# Editing an antibody against a YlxR family protein

An arginine sits on a strand of the target, between a cysteine and an asparagine, and offers its positive charge to an antibody Fv. The target is a YlxR family protein from *Candidatus* Fimimonas, and much of the remaining site is helical. Every effect on binding described here, like every structure, is predicted by computation rather than measured.

Target sequence: MKNKIPQRMCVSCRNMFPKNQLVRLVATESGVKVDGTGKMSGRGVYLCKNRQCIQRAAKNKGFERAHGFAVTEQLQQELEKLIEK

Starting antibody: VH: DVQLQESGPSLVKPSQTLSLTCSVTGDSITSDLWSWIRKFPGNRLEYMGYVNYFGITFYNPSLKSRISITRDTSKNQYYLDLNSVTTEDTATYYCANLARNYWGQGTLVTVSA VL: DIVLTQSPATLSVTPGNSVSLSCRASQSVLSFVHWYQQKSHESPRLLIKAFGIRASGIPSRFSGSGSGTDFTLSINSVETEDFGMYFCQQGYSEPLTFGGGTKLEIK

A model of the two together, with the target as the first chain:
Amino acid sequence: MKNKIPQRMCVSCRNMFPKNQLVRLVATESGVKVDGTGKMSGRGVYLCKNRQCIQRAAKNKGFERAHGFAVTEQLQQELEKLIEK
Amino acid sequence: DVQLQESGPSLVKPSQTLSLTCSVTGDSITSDLWSWIRKFPGNRLEYMGYVNYFGITFYNPSLKSRISITRDTSKNQYYLDLNSVTTEDTATYYCANLARNYWGQGTLVTVSA
Amino acid sequence: DIVLTQSPATLSVTPGNSVSLSCRASQSVLSFVHWYQQKSHESPRLLIKAFGIRASGIPSRFSGSGSGTDFTLSINSVETEDFGMYFCQQGYSEPLTFGGGTKLEIK
Repeated sequence: MKNKIPQRMCVSCRNMFPKNQLVRLVATESGVKVDGTGKMSGRGVYLCKNRQCIQRAAKNKGFERAHGFAVTEQLQQELEKLIEK
Repeated sequence: DVQLQESGPSLVKPSQTLSLTCSVTGDSITSDLWSWIRKFPGNRLEYMGYVNYFGITFYNPSLKSRISITRDTSKNQYYLDLNSVTTEDTATYYCANLARNYWGQGTLVTVSA
Repeated sequence: DIVLTQSPATLSVTPGNSVSLSCRASQSVLSFVHWYQQKSHESPRLLIKAFGIRASGIPSRFSGSGSGTDFTLSINSVETEDFGMYFCQQGYSEPLTFGGGTKLEIK
């Protein structure tokens, strides 16, 4: 259908959401960054704005192996601020 | 539509290698995690492992070094090898993408002398 | 490994009545529990996703609740097509694990 927002999967909970309900993360040479515009170059993954999904992504050793992205403590704090907004 | 189909022998002798193929149509095996899961007699399910977008694997520690999961992206297939099988490896084997709820029909593999 | 213990092992019910199936985790899995139905000679059918979200096409008589270590699948007004095996599965930590199952059968 025209005008339907594309669905993307949250990498942590594996549920599908409209893309505008998710945060895009992109791997850069200086680490993983939040892509606020959706236009940053590179491979991206999506994470829902949910404390449990962020906690799982940050705390589980297997997450980086599975998805190729590390959610550092600093990134976790940045993501948790987005929940409050 | 996405379809997953397991193929391989239904009977394997003890000490041999169990080898299965999952053929995937309708989606790329480089787009997600693609798993092997088995169901033993008595209805116990065991998650065996996956291959991811980059070809990196995870294996259930319960299988130690007996398991290998590989892929061929040109054929859109991924594979299970389970070495040194015993009768306790008799199970129905499924290939699956759990997140998207894709499952093959399952194939029963019997390990018997 | 995170052990999921399902109870009861077998649950006999008359169609039209409601039931609850229990799944308990050996440690917290937050809200990352999924529920599957499996009938004889079929592949597992996803019913409930993490956070108690019903999968697409699943009737509203199925609902999932719980967080942490205690989870429940509820089936209101059981129908004859609902008989079969039910499994919980934790999606929190590798390796992913399944419960031992509850068989739902006609009384």

That arginine is Arg14, and it begins in a salt bridge with heavy-chain Asp32. Numbering runs sequentially along each chain, without an antibody scheme. Each step edits the parent, meaning the best design so far.

## Step 1: heavy-chain Y53F, F54G and F58Y

With Y53F, F54G and F58Y in CDR-H2, predicted binding is much weaker. In the parent, heavy-chain Tyr53 hydrogen-bonds to target His67, while the rings at 54 and 58 rest against target Arg43 and Arg65, respectively. Losing a hydroxyl and a whole ring may undermine this patch, but the variant cannot be placed reliably.

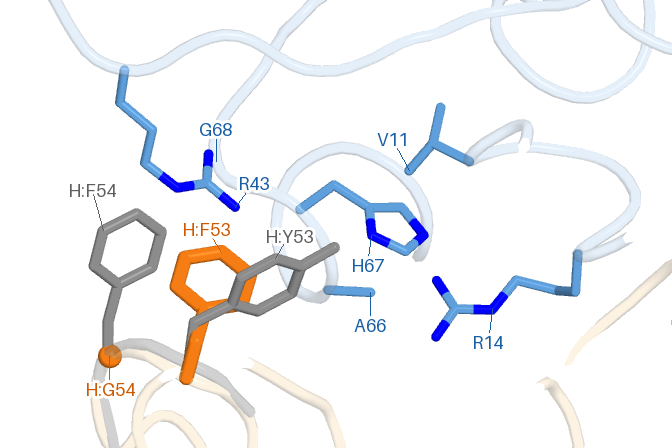
Heavy-chain Y53F and F54G overlaid on the parent's pose near Arg43 and His67, with old side chains gray, new ones orange and target residues blue. Only one of the repeated predictions is pictured each time, with dashes for its possible hydrogen bonds; the text goes by what most predictions agree on, which may be fewer bonds.

## Step 2: heavy-chain N52W, light-chain A50F

The calculation strongly disfavors N52W with A50F. Heavy-chain Asn52 hydrogen-bonds to the backbone of target Arg65 and Ala66, and light-chain Ala50 grazes target Cys13 and Asn15. Large rings may not fit in either spot, though no dependable pose emerges to confirm this.

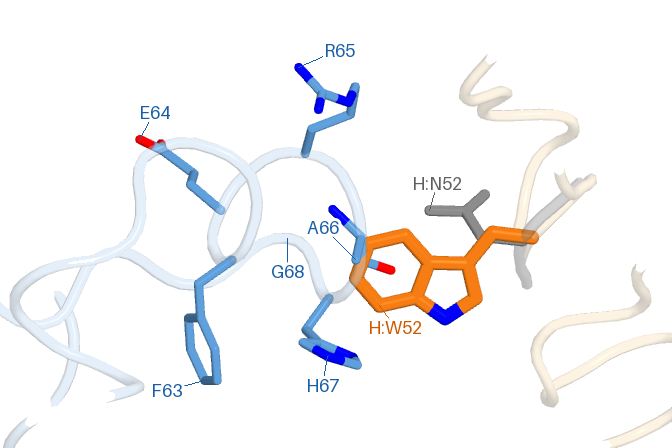
Heavy-chain N52W overlaid on the parent's pose near target Arg65 and Ala66.

## Step 3: light-chain Y92N and E94I

Y92N and E94I in CDR-L3 underperform badly in silico. They remove a ring that lies against target Arg56 and a carboxylate that pairs with target Arg65. The new pose is uncertain, and either loss could be responsible.

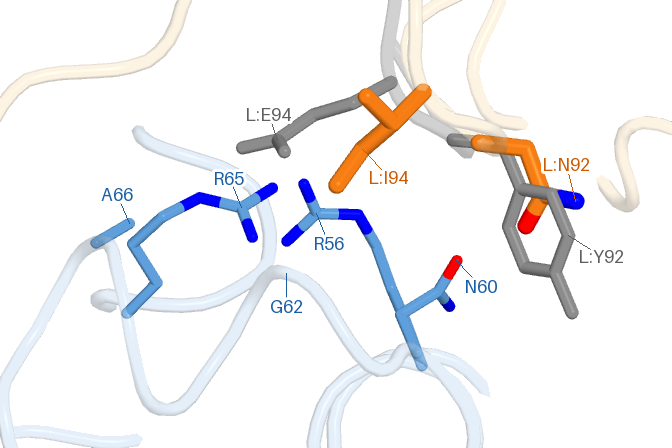
Light-chain Y92N and E94I overlaid on the parent's pose near target Arg56 and Arg65.

## Step 4: heavy-chain F54R, light-chain Y92L

The modelled interaction gets much weaker with F54R and Y92L. Heavy-chain Arg54 trades packing against target Arg43 for a hydrogen bond to the target's Ala66 backbone. Light-chain Leu92 keeps its backbone bond to target Arg56 but lacks the ring's packing. The pose shifts, and heavy-chain Leu33, Tyr50 and Asn52 lose contacts around target Arg65 and Ala66. Repulsion from target Arg43 may contribute.

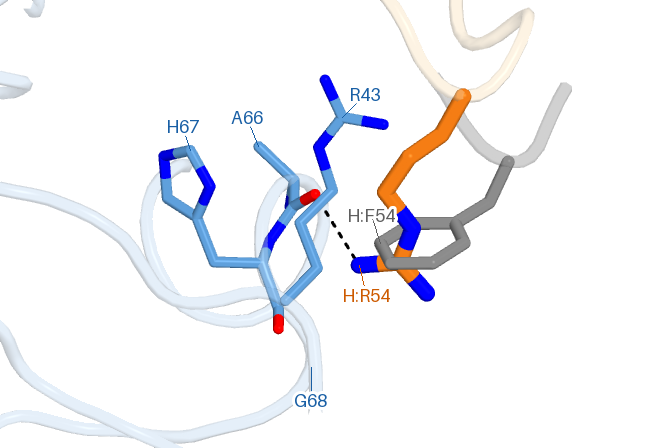
Heavy-chain F54R with target Arg43 and Ala66.

## Step 5: heavy-chain T57W, light-chain F51T

T57W with F51T is predicted to destabilize the complex severely. Heavy-chain Thr57 only brushes target Arg65, whereas light-chain Phe51 covers target Cys13, Asn50, Gln52 and Cys53. Threonine is probably too small to replace that ring, though without a trustworthy pose the added tryptophan is also suspect.

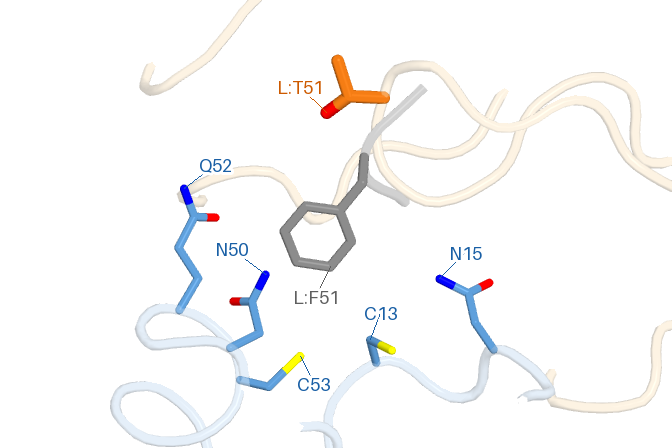
Light-chain F51T overlaid on the parent's pose near target Cys13, Asn50 and Cys53.

## Step 6: heavy-chain D32G and Y53P

D32G and Y53P leave predicted binding about the same, so the parent stays. The salt bridge to target Arg14 disappears, as do the tyrosine's contacts with target Arg43 and His67. Meanwhile, light-chain His34 and the backbone of heavy-chain Leu98 gain hydrogen bonds to that same Arg14, which may compensate.

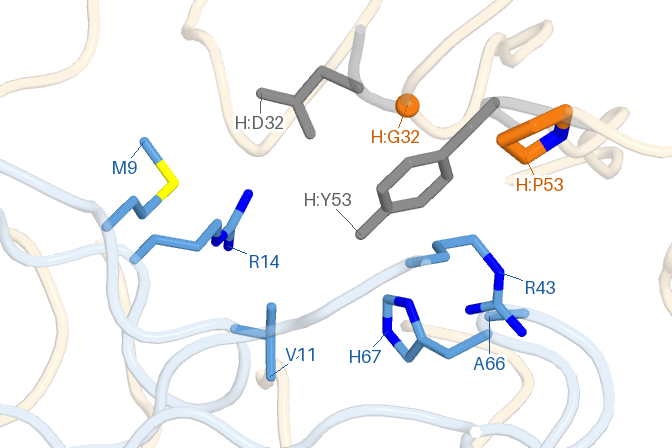
Heavy-chain D32G and Y53P with target Arg14, Arg43 and His67.

## Step 7: heavy-chain Y53T, light-chain F51Y

Y53T with F51Y is heavily disfavored by the calculation, and no reliable pose results. Heavy-chain Tyr53 was just replaced without net cost, so suspicion leans toward light-chain position 51, where a hydroxyl may not fit beside the target's cysteines. Neither edit is tested alone, however.

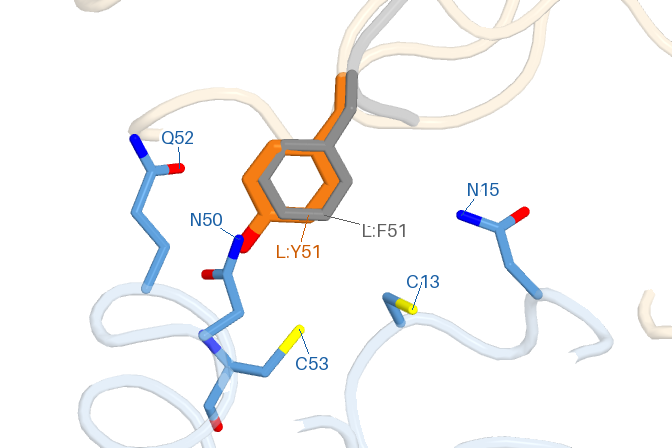
Light-chain F51Y overlaid on the parent's pose near target Cys13 and Cys53.

## Step 8: heavy-chain A99E, light-chain I53V

With A99E and I53V, predicted binding is stronger, and this variant becomes the parent. Heavy-chain Ala99 in CDR-H3 touches target Met9 and Arg14, while glutamate keeps only the arginine contact. No salt bridge appears, but a negative charge plausibly suits that neighbor. Light-chain Val53 sits against target Asn15 just as isoleucine does.

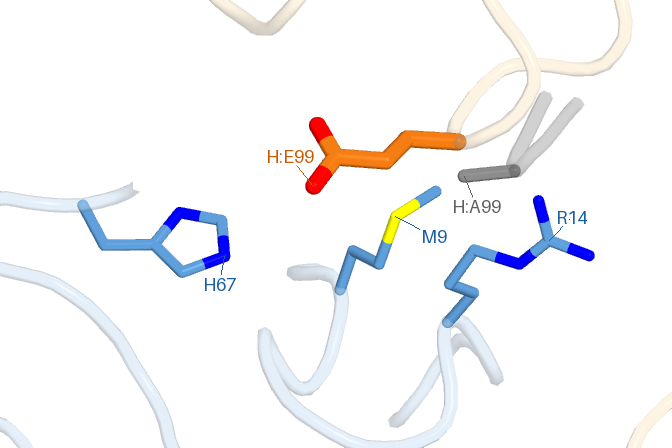
Heavy-chain A99E with target Met9 and Arg14.

## Step 9: heavy-chain Y50I and L98D

Y50I and L98D make the modelled interaction far weaker. In the new parent, heavy-chain Tyr50 leans on target Ala66 and hydrogen-bonds to its backbone, a bond isoleucine's side chain cannot make. Heavy-chain Leu98 holds target Arg14 through its backbone, so its side chain may serve to position the loop. The variant's own contacts are unresolved.

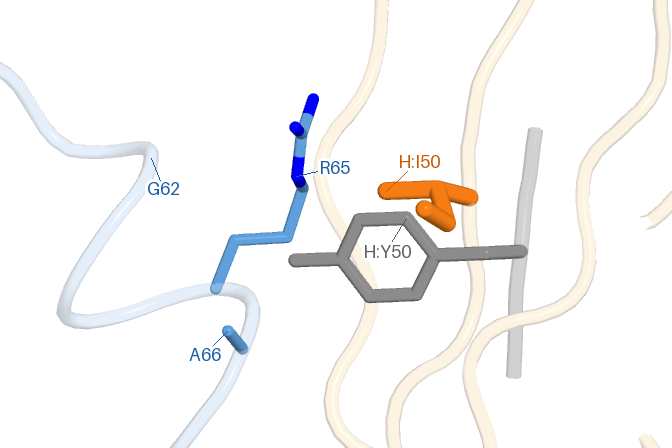
Heavy-chain Y50I with target Gly62, Arg65 and Ala66.

## Step 10: heavy-chain Y50L and L98F

Y50L and L98F also underperform by a wide margin in silico, again without a credible pose. Keeping position 98 hydrophobic does not rescue the pair. Both attempts remove the ring beside target Ala66 and alter the CDR-H3 leucine, so the causes remain entangled.

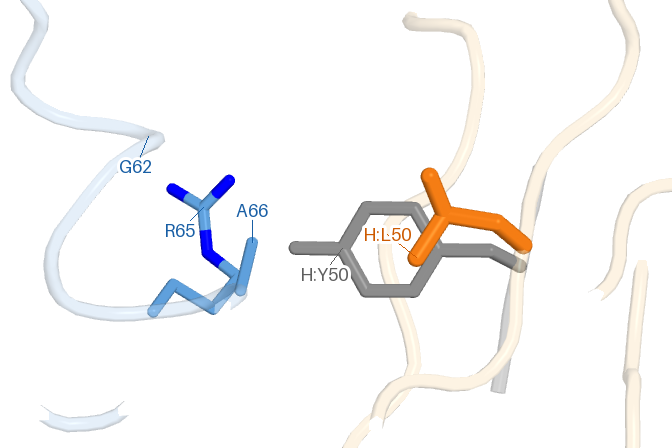
Heavy-chain Y50L overlaid on the parent's pose near target Arg65 and Ala66.

## Step 11: heavy-chain E99Q, light-chain A50S

Predicted binding is weaker with E99Q and A50S. Heavy-chain Gln99 touches target Met9 as well as Arg14, and light-chain Ser50 adds packing against target Cys13 while retaining the backbone bond to Asn15. The extra contact does not explain the decline, which hints that the glutamate's charge matters.

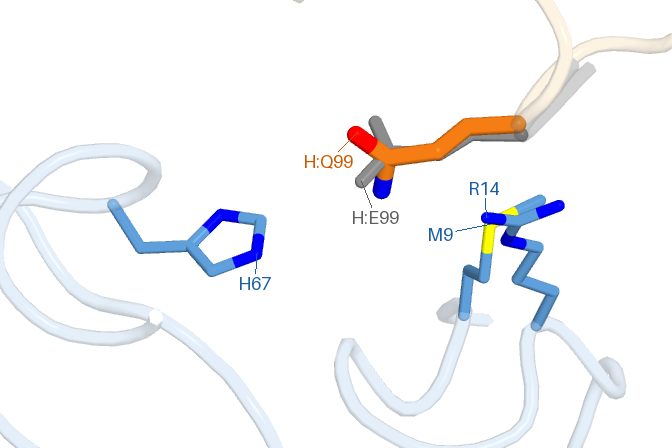
Heavy-chain E99Q with target Met9 and Arg14.

## Step 12: heavy-chain F58Y and E99A

F58Y with E99A is predicted to destabilize the complex greatly. Heavy-chain Tyr58 still lies against target Arg65, but the alanine only skims target Met9 and Arg14. Heavy-chain Tyr50 also loses its bond to target Ala66, and light-chain Glu94 leaves target Gly62. The result again fits a preference for an acid at 99.

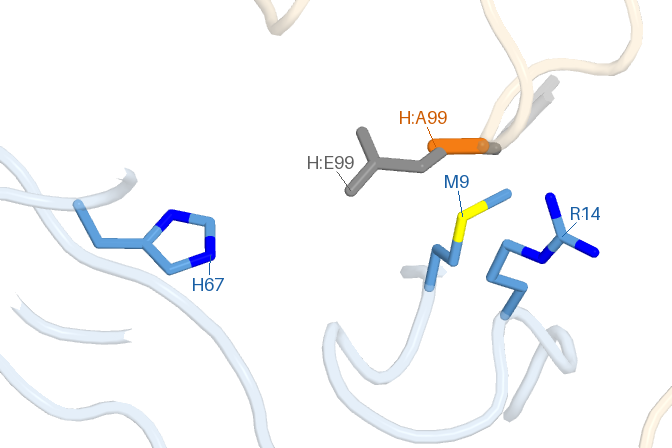
Heavy-chain E99A with target Met9 and Arg14.

## Step 13: light-chain S31D and S93R

The calculation sharply disfavors S31D with S93R. Light-chain Asp31 preserves serine's hydrogen bonds to target Gln52 and adds packing, while position 93 stays at the fringe of target Asn60. Light-chain Tyr92 loses its backbone bond to target Arg56, but step 6 tolerates that loss. One possible cause is the positive charge added near an already basic surface.

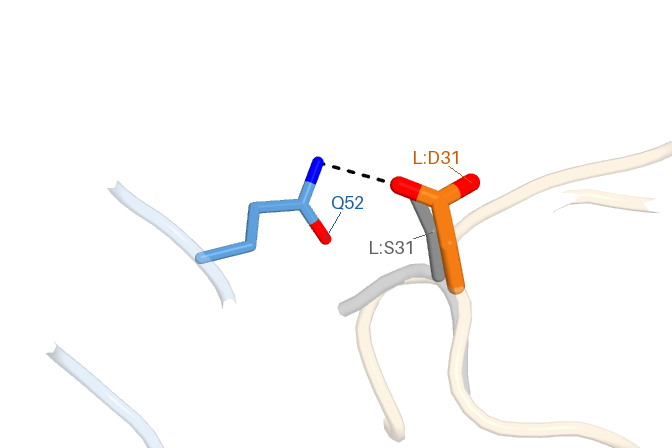
Light-chain S31D with target Gln52.

## Step 14: heavy-chain I56V, light-chain G91D

I56V and G91D outperform the parent in silico and are carried forward. Light-chain Asp91 keeps glycine's backbone bond to target Arg56 and adds a salt bridge to target Arg14. Heavy-chain Val56 maintains the packing against target Arg65, and light-chain Tyr92 again loses its backbone bond. The new charge pair is the likeliest explanation, although it is not isolated.

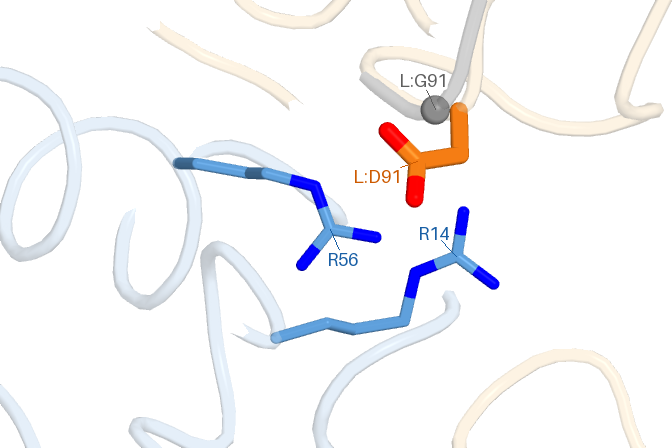
Light-chain G91D with target Arg14 and Arg56.

## Step 15: heavy-chain Y50F, light-chain D91N

With Y50F and D91N, the modelled interaction gets much weaker. Light-chain Asn91 has aspartate's shape without its charge, and target Arg14 loses both that salt bridge and its hydrogen bond to light-chain His34. Heavy-chain Phe50 still touches target Ala66 but has no hydroxyl to bond with it. Either missing group could matter.

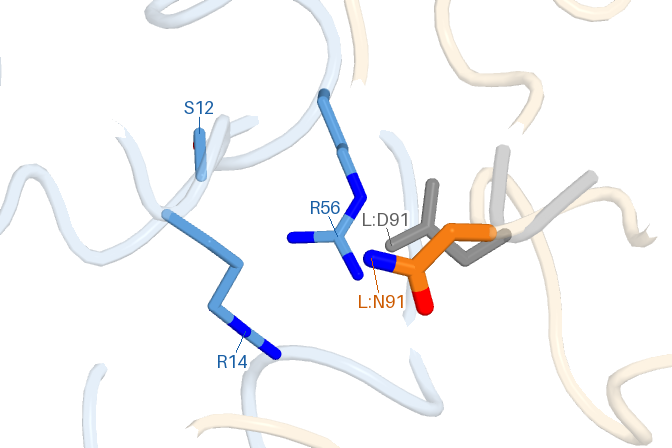
Light-chain D91N with target Ser12, Arg14 and Arg56.

## Step 16: heavy-chain F58Y and R100K, light-chain S93D

F58Y, R100K and S93D are together predicted to stabilize the complex, giving a new parent. Their own contacts hardly change: heavy-chain Tyr58 rests on target Arg65, heavy-chain Lys100 has no lasting target contact, and light-chain Asp93 grazes target Asn60. The added acid may complement the basic surface from a distance.

Elsewhere, light-chain Phe32 and Ala50 gain packing against target Ser12 and Cys13, respectively. Heavy-chain Phe54 leaves target Arg43, and heavy-chain Tyr50 loses its bond to target Ala66. Since F58Y and that lost bond are tolerated here, the removed acids become likelier causes in steps 12 and 15.

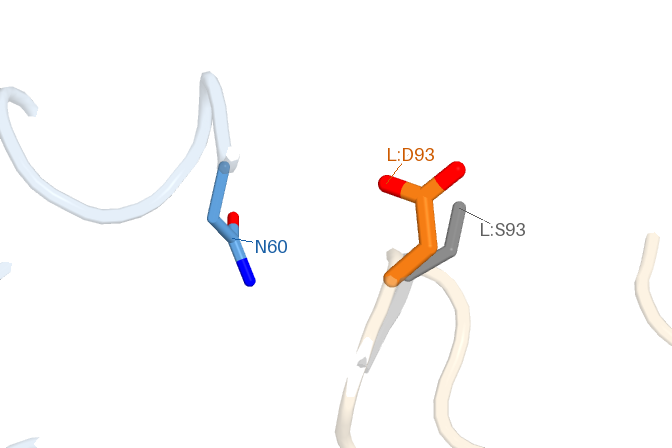
Light-chain S93D with target Asn60.

## Step 17: heavy-chain Y50P, light-chain F32Y

Y50P with F32Y makes predicted binding far weaker. Light-chain Tyr32 keeps most of the ring's packing and adds hydrogen bonds to target Ser12 and the backbone of Gln52 and Cys53. However, heavy-chain Pro50 loses tyrosine's faint contacts, heavy-chain Val56 leaves target Arg65, and light-chain Ala50 leaves target Cys13. Proline may distort the base of CDR-H2, so F32Y cannot be judged separately.

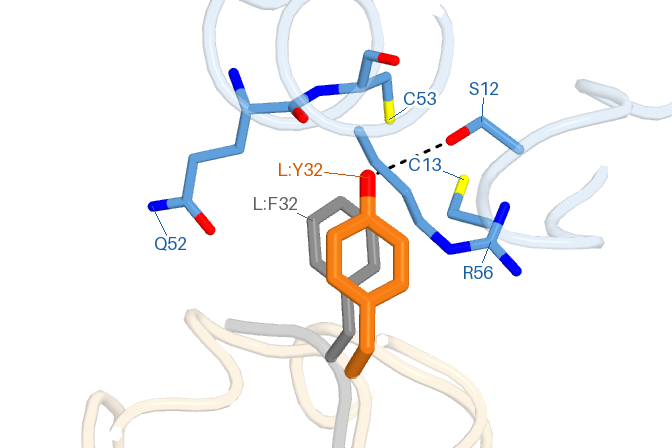
Light-chain F32Y with target Ser12, Gln52 and Cys53.

## The resulting design

The best design comes from step 16, with a confidently modelled interface and much stronger predicted binding than the start. It carries heavy-chain I56V, F58Y, A99E and R100K, plus light-chain I53V, G91D and S93D.

Final antibody: VH: DVQLQESGPSLVKPSQTLSLTCSVTGDSITSDLWSWIRKFPGNRLEYMGYVNYFGVTYYNPSLKSRISITRDTSKNQYYLDLNSVTTEDTATYYCANLEKNYWGQGTLVTVSA VL: DIVLTQSPATLSVTPGNSVSLSCRASQSVLSFVHWYQQKSHESPRLLIKAFGVRASGIPSRFSGSGSGTDFTLSINSVETEDFGMYFCQQDYDEPLTFGGGTKLEIK

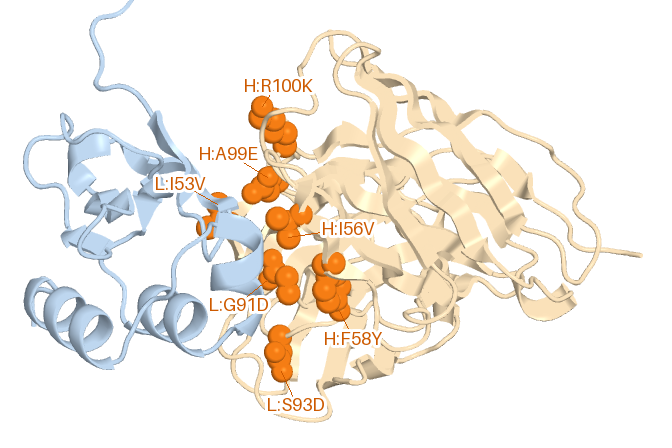
The final complex, with the target pale blue, the antibody pale orange and side chains changed from the start as orange spheres.

## What this target wants

The predictions favor acids around the target's arginines. Target Arg14 pairs with light-chain Asp91 and hydrogen-bonds to light-chain His34 and Gln89 and the heavy-chain Leu98 backbone. Target Arg65 pairs with light-chain Glu94. Acids at heavy-chain 99 and light-chain 93 also accompany predicted gains without forming salt bridges.

They also favor keeping the aromatic packing: light-chain Phe32 and Phe51 over target Cys13 and Cys53, light-chain Tyr92 against target Arg56, and a ring at heavy-chain 58 against target Arg65. Small polar residues, heavy-chain Asn52 and light-chain Ser31, supply hydrogen bonds to the helices.

The calculations argue against neutralizing the acids at light-chain 91 and 94 or heavy-chain 99, adding arginines, crowding heavy-chain 52 or light-chain 50, and replacing heavy-chain Tyr50 or light-chain Phe51. Because every step combines edits, each of these position-level preferences remains an inference.